The target, a plasmid stabilization protein from Cyanophyceae, poses a mixed chemical problem. Its site combines a strand with backbone groups available for hydrogen bonding, nonpolar side chains on the adjoining helices, and a scattering of acidic and basic residues. A binder has to cover the greasy surface while compensating the polar groups it takes away from water.

Target sequence: MRRYIISVPALQDLQEIIDYFAQTNVETGDKFINKFDAWCQKLRSFPAIGKRYNGVYPGLRGVLIDEYIMFYRVTDDLVEIVRIVHGKRDLLSLFQ

The starting binder is a nanobody (VHH): DVQLVESGGGVVQPGGSLRLSCVASGYRYAFIDMGWYRQAPGKEREKVAHILLVNRTNYADSAKGRFTISRDESKNTVYLQMNSLRPEDTAAYYCRAQQGSLGDYYWGQGTLVTVSS

Numbering is sequential along each chain and follows no antibody scheme. All structures and binding outcomes here are computational estimates, and none has been measured.

At the start, the binder's CDR1 and CDR3 loops meet the target strand from Arg3 to Ile6, while CDR2 reaches the helices. Each round alters the best design so far, called the template.

## Round 1: Y27R

Y27R, in CDR1, is predicted to bind better. The binder's Tyr27 rests against target Val8, whereas Arg27 only grazes it. The contacts do not explain the gain, although they suggest that an aromatic ring is dispensable here. Arg27 enters the template.

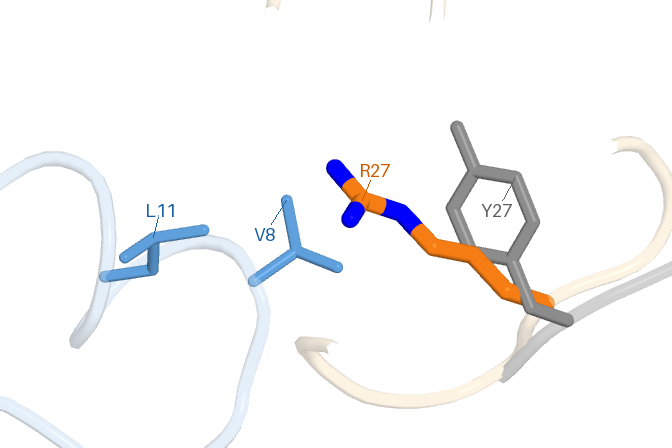
Y27R beside target Val8 and Leu11, with the old side chain in gray, the new one in orange and target residues in blue. Only one of the repeated predictions is pictured each time, with dashes for its possible hydrogen bonds; the text goes by what most predictions agree on, which may be fewer bonds.

## Round 2: A30I and I32L

With A30I and I32L in CDR1, the modelled interface deteriorates sharply. In the template, binder Ala30 forms a backbone-to-backbone hydrogen bond with target Ile6 and nestles against Ile6 and Leu11, while binder Ile32 also touches Ile6. The variant cannot be placed reliably on the target. A branched side chain at position 30 may push the paired backbones apart, but the two substitutions are not tested separately. Neither is kept.

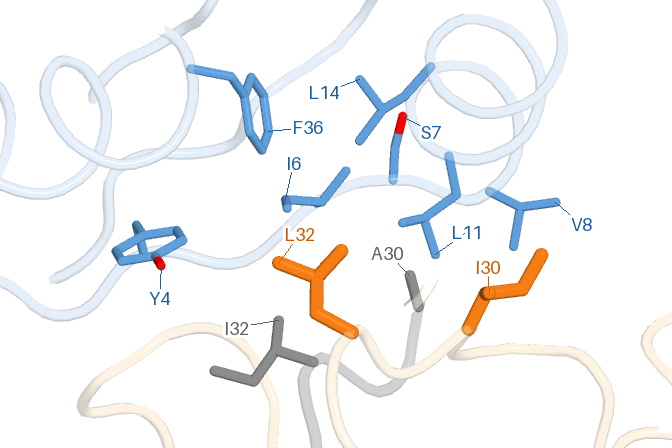
A30I and I32L among target residues including Tyr4, Ile6, Leu11 and Phe36.

## Round 3: R27F and Y29W

The CDR1 pair R27F and Y29W is predicted to be harmful. Binder Arg27 has little contact to lose, but Tyr29 lies against target Ile5 and Ile6. No dependable binding arrangement emerges for the variant, so its contacts are unknown. The larger tryptophan may fit the strand poorly, though the phenylalanine could also contribute. The template stands.

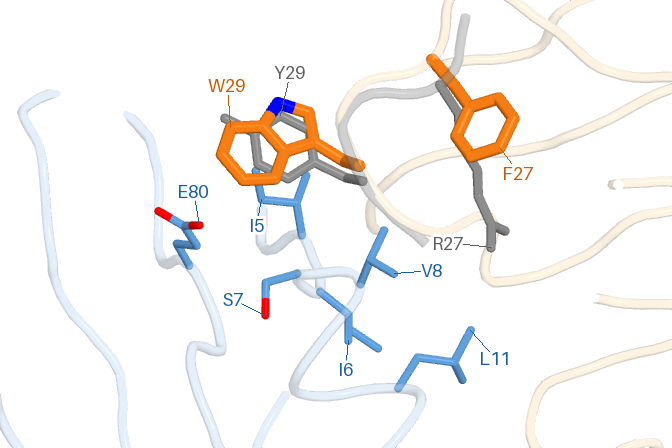
R27F and Y29W near target Ile5, Ile6, Val8 and Glu80.

## Round 4: I32Y

I32Y, alone in CDR1, is predicted to bind much worse. The binder's Ile32 makes an aliphatic contact with target Ile6, and with tyrosine in its place the position of the nanobody becomes uncertain. A plausible reading is that the space beside the strand cannot take a long, rigid ring with a polar tip. Ile32 stays.

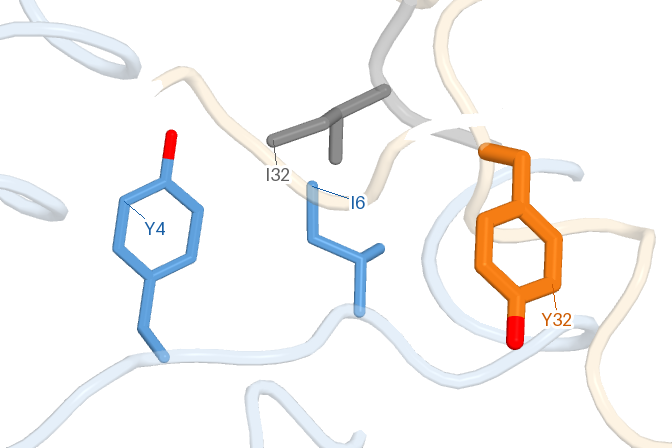
I32Y, laid onto the template's pose, beside target Tyr4 and Ile6.

## Round 5: I32Y and S101T

Combining I32Y with S101T in CDR3 makes the modelled interface deteriorate severely. Binder Ser101 pairs its backbone with that of target Tyr4, makes another hydrogen bond to the same backbone and sits snugly against the residue. The variant yields no trustworthy complex. Because I32Y is already very damaging alone, this round says little about threonine. Both substitutions are dropped.

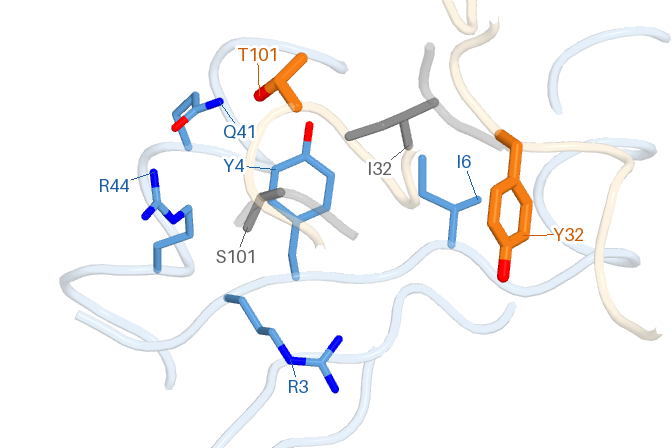
I32Y and S101T, overlaid on the template's pose, with target Arg3, Tyr4, Ile6, Gln41 and Arg44.

## Round 6: L53F

In CDR2, L53F is predicted to bind worse. Binder Leu53 touches target Ile6, and Phe53 extends that contact to Leu14 and Phe36. Meanwhile, binder Tyr29 loses its contact with target Ile6. The ring suits the nonpolar chemistry of this patch, but its bulk may shift how CDR1 sits on the strand, so touching more residues need not mean a better fit. The template keeps Leu53.

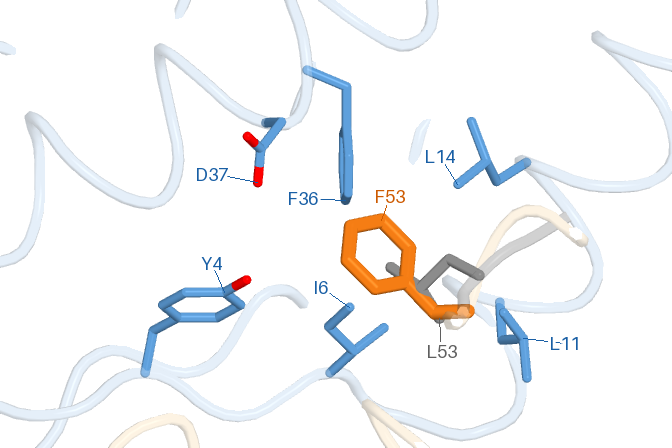
L53F surrounded by target residues including Ile6, Leu11, Leu14 and Phe36.

## Round 7: V54H and G100S

The modelled interface improves with V54H in CDR2 and G100S in CDR3. Binder Val54 makes nonpolar contacts with target Leu14, Ile18 and Ile33. His54 keeps Ile33, gives up the other two and meets target Asp37, to which it hydrogen bonds. An imidazole suits such a boundary, since it offers both a flat face for packing and a donor for a carboxylate.

Binder Gly100 only brushes target Tyr4 and Ile5, whereas Ser100 rests against Arg3. Elsewhere, binder Leu53 gains target Leu11 and Leu14, and binder Ile32 moves from target Ile6 to Tyr4. Either substitution could account for the gain, and both are carried forward.

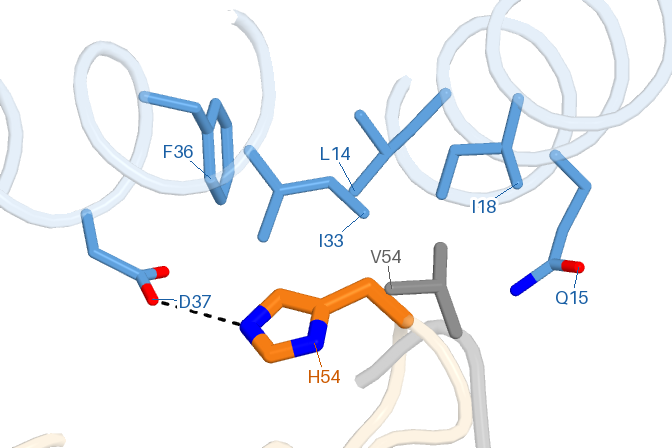
V54H with target residues including Leu14, Ile18, Ile33, Phe36 and Asp37.

## Round 8: L53E and S101M

L53E in CDR2 with S101M in CDR3 is predicted to be very harmful. Binder Leu53 lies among target Ile6, Leu11 and Leu14, and binder Ser101 now hydrogen bonds to target Arg44 as well as Tyr4. The variant has no reliable placement. Glutamate would probably bring an unpaired charge into the nonpolar patch, and methionine replaces a small hydroxyl with a long chain. Their effects cannot be separated, and the template is unchanged.

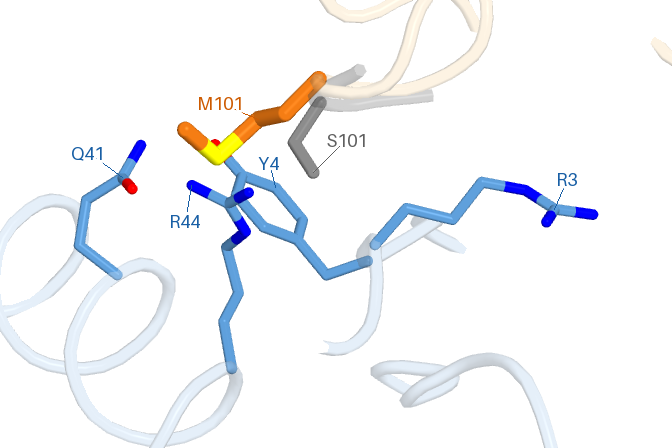
S101M, superimposed on the template's pose, near target Arg3, Tyr4, Gln41 and Arg44.

## Round 9: S101Y

On its own, S101Y is predicted to bind far worse. The template's Ser101 links target Tyr4 and Arg44 through hydrogen bonds, while the tyrosine variant is too uncertain for contacts to be read. Tyrosine retains a hydroxyl but holds it much farther from the backbone, on a ring that probably cannot fit so close to the strand. Ser101 remains.

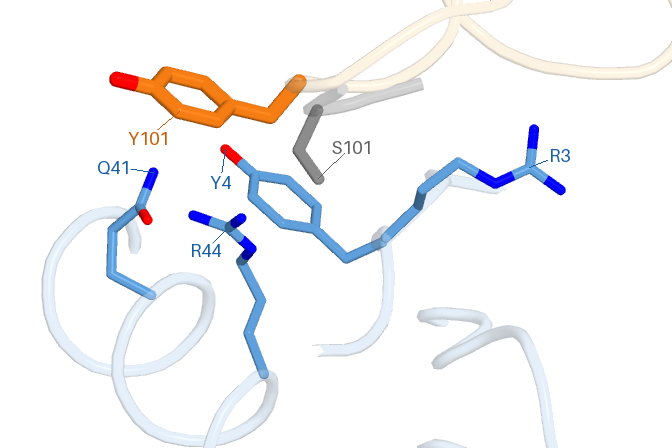
S101Y alongside target Arg3, Tyr4, Gln41 and Arg44.

## Round 10: L53I and L102E

With L53I in CDR2 and L102E in CDR3, the nanobody is predicted to bind far better. Binder Ile53 touches the same target residues as leucine: Ile6, Leu11 and Leu14. Binder Glu102 preserves the packing of Leu102 against target Arg3 and Arg44 and adds a salt bridge to Arg44. In addition, binder His54 gains target Phe36, and binder Ser101 settles against target Arg44.

Glutamate is a natural match for two arginines, because its methylene groups can pack while its carboxylate answers their charge. That is an attractive explanation, but the different branching of isoleucine may matter too. Both substitutions join the template.

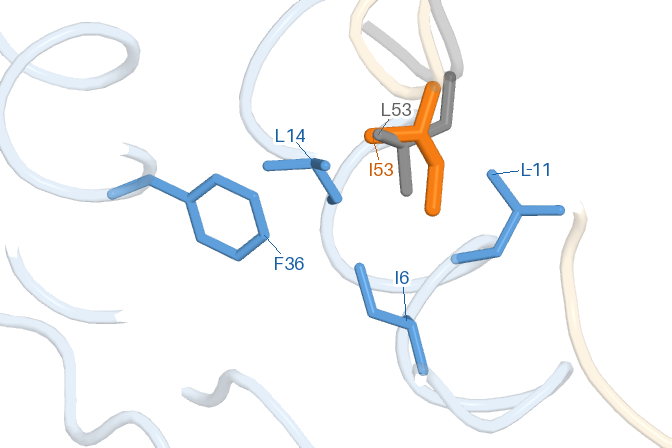
L53I with target Ile6, Leu11, Leu14 and Phe36.

## Round 11: Y29N and S101N

Y29N in CDR1 and S101N in CDR3 together cause a large deterioration of the modelled interface. Binder Tyr29 spans target Ile5, Ile6 and Glu80, whereas Asn29 reaches only Ile5. Binder Asn101 retains the serine's hydrogen bonds and packing, although its neighbour Glu102 no longer lies against target Arg44. The smaller footprint at position 29 is a likely contributor, but this pair cannot establish that. Neither is retained.

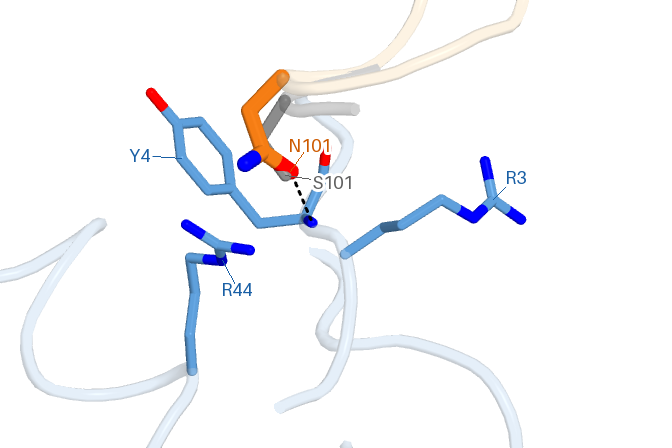
S101N next to target Arg3, Tyr4 and Arg44.

## Round 12: Y29L

The single substitution Y29L is predicted to be strongly harmful. Like asparagine, the binder's Leu29 keeps target Ile5 and loses Ile6 and Glu80. A polar and a nonpolar replacement thus give up the same contacts, which suggests that the reach and flat shape of tyrosine matter more than hydrophobicity alone. Tyr29 stays in the template.

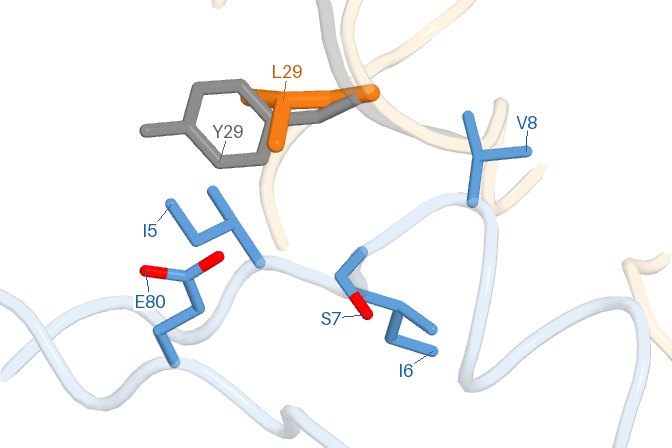
Y29L near target Ile5, Ile6, Ser7, Val8 and Glu80.

## Round 13: S101L

With S101L, the design is predicted to bind much worse. Binder Leu101 still touches target Tyr4, but both hydrogen bonds to it disappear, as does the contact with target Arg44. The losses spread: binder Ile32, His54 and Glu102 stop packing against target Tyr4, Phe36 and Arg44, respectively. Leucine probably holds the loop off the strand, illustrating how a side chain can disrupt a bond made by the backbone. The substitution is discarded.

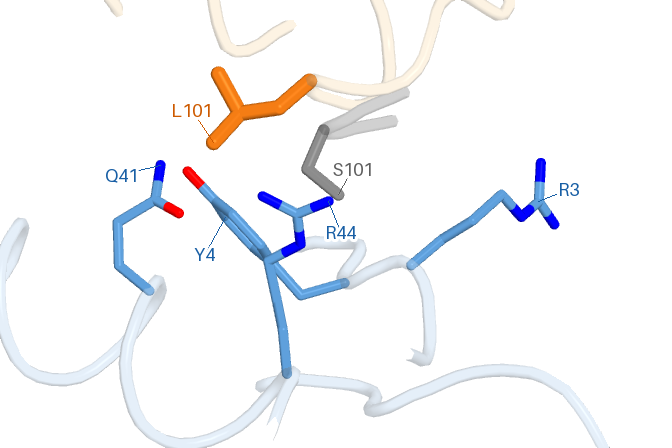
S101L with target Arg3, Tyr4, Gln41 and Arg44.

## Round 14: I53L and E102G

The modelled interface deteriorates greatly under I53L and E102G. Binder Leu53 again covers target Ile6, Leu11 and Leu14. Binder Gly102, however, loses the packing and salt bridge with target Arg44 and scarcely reaches Arg3. Binder Asp104 also loses its salt bridge to target Arg3, while binder Ile32 and Ser101 lose packing against target Tyr4 and Arg44, respectively.

These losses point toward position 102, where glycine removes the charge and may loosen the loop. As in round 10, position 53 changes at the same time, so this remains an inference. The template keeps Ile53 and Glu102.

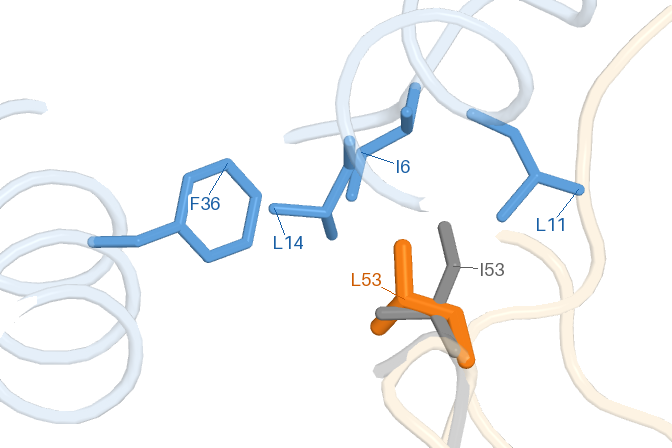
I53L among target Ile6, Leu11, Leu14 and Phe36.

## Round 15: I32V

I32V in CDR1 is predicted to be harmless, leaving the outcome about the same. Binder Ile32 touches both target Tyr4 and Ile6 in this template, and the shorter Val32 keeps only Ile6. Binder Glu102 also loses its packing against target Arg44. A compact, branched side chain on Ile6 appears sufficient, but with no gain the template retains Ile32.

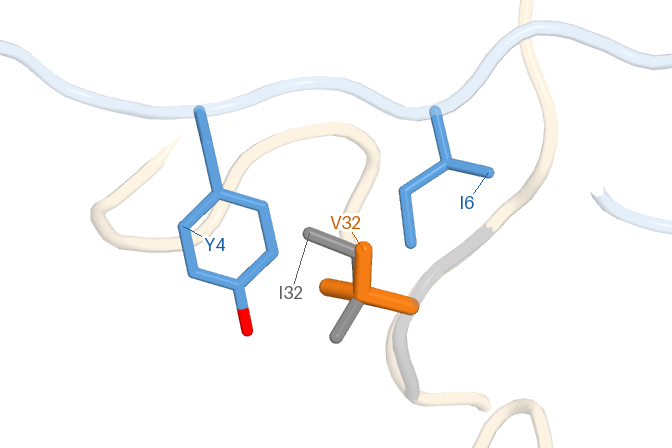
I32V beside target Tyr4 and Ile6.

## Round 16: R56H

R56H in CDR2 is predicted to bind far worse. Binder Arg56 forms a salt bridge with target Asp30, hydrogen bonds to that residue's backbone and to Asn34, and lies along Ile33. His56 keeps only a glancing contact with Ile33, and binder His54 loses target Phe36. Histidine is shorter and mostly uncharged at neutral pH, so it probably cannot reproduce this network. Arg56 is kept.

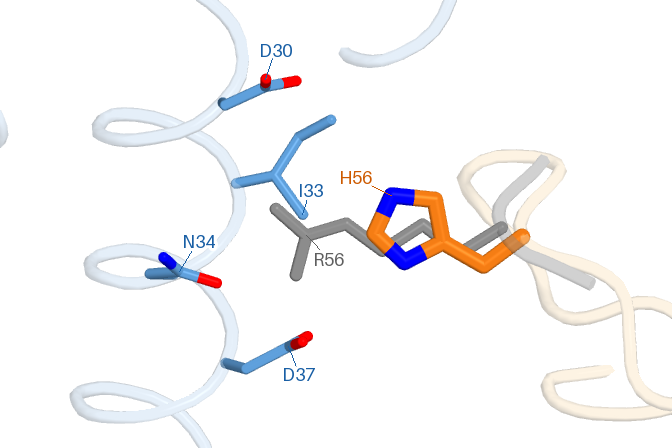
R56H facing target Asp30, Ile33, Asn34 and Asp37.

## The final design

The best design is the template from round 10, carrying Y27R, L53I, V54H, G100S and L102E. It is predicted to bind far better than the starting nanobody, and its interface is modelled with confidence.

Final sequence: DVQLVESGGGVVQPGGSLRLSCVASGRRYAFIDMGWYRQAPGKEREKVAHILIHNRTNYADSAKGRFTISRDESKNTVYLQMNSLRPEDTAAYYCRAQQSSEGDYYWGQGTLVTVSS

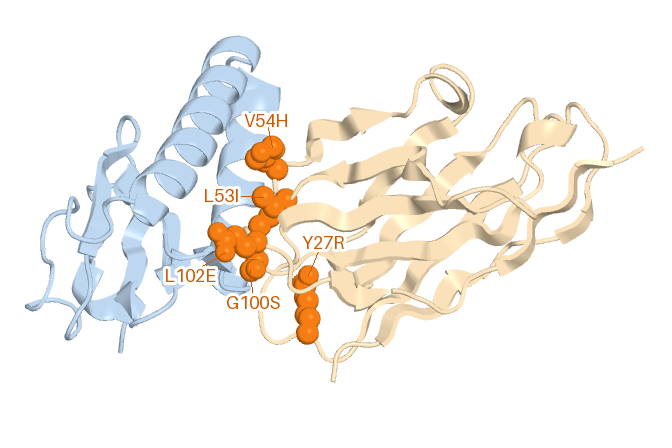
The whole final complex, with the target in pale blue, the binder in pale orange and side chains that differ from the start as orange spheres.

## What this target wants from a binder

The predictions favor a binder that pairs with the target strand through small residues: Ala30 against target Ile6, and Ser101 against target Tyr4. The evidence is firmest at position 101, where tyrosine and leucine are each very harmful alone. Beside these anchors, they favor Tyr29 spanning target Ile5, Ile6 and Glu80, and a compact isoleucine or valine at binder position 32.

Toward the helices, the favored arrangement has an aliphatic residue at binder position 53 on target Ile6, Leu11 and Leu14, with His54 bridging nonpolar surface and target Asp37. Complementary charges flank this core: binder Arg56 meets target Asp30, while binder Glu102 and Asp104 meet target Arg44 and Arg3. Ile53, His54, Ser100 and Glu102 arrive in pairs, so their individual contributions remain uncertain.

The predictions argue against bulky residues at binder position 101, aromatic rings at 32 or 53, and shorter side chains at 29 or 56. On the weaker evidence of paired substitutions, they also discourage enlarging Ala30, placing a charge at 53 or removing the acidic side chain at 102.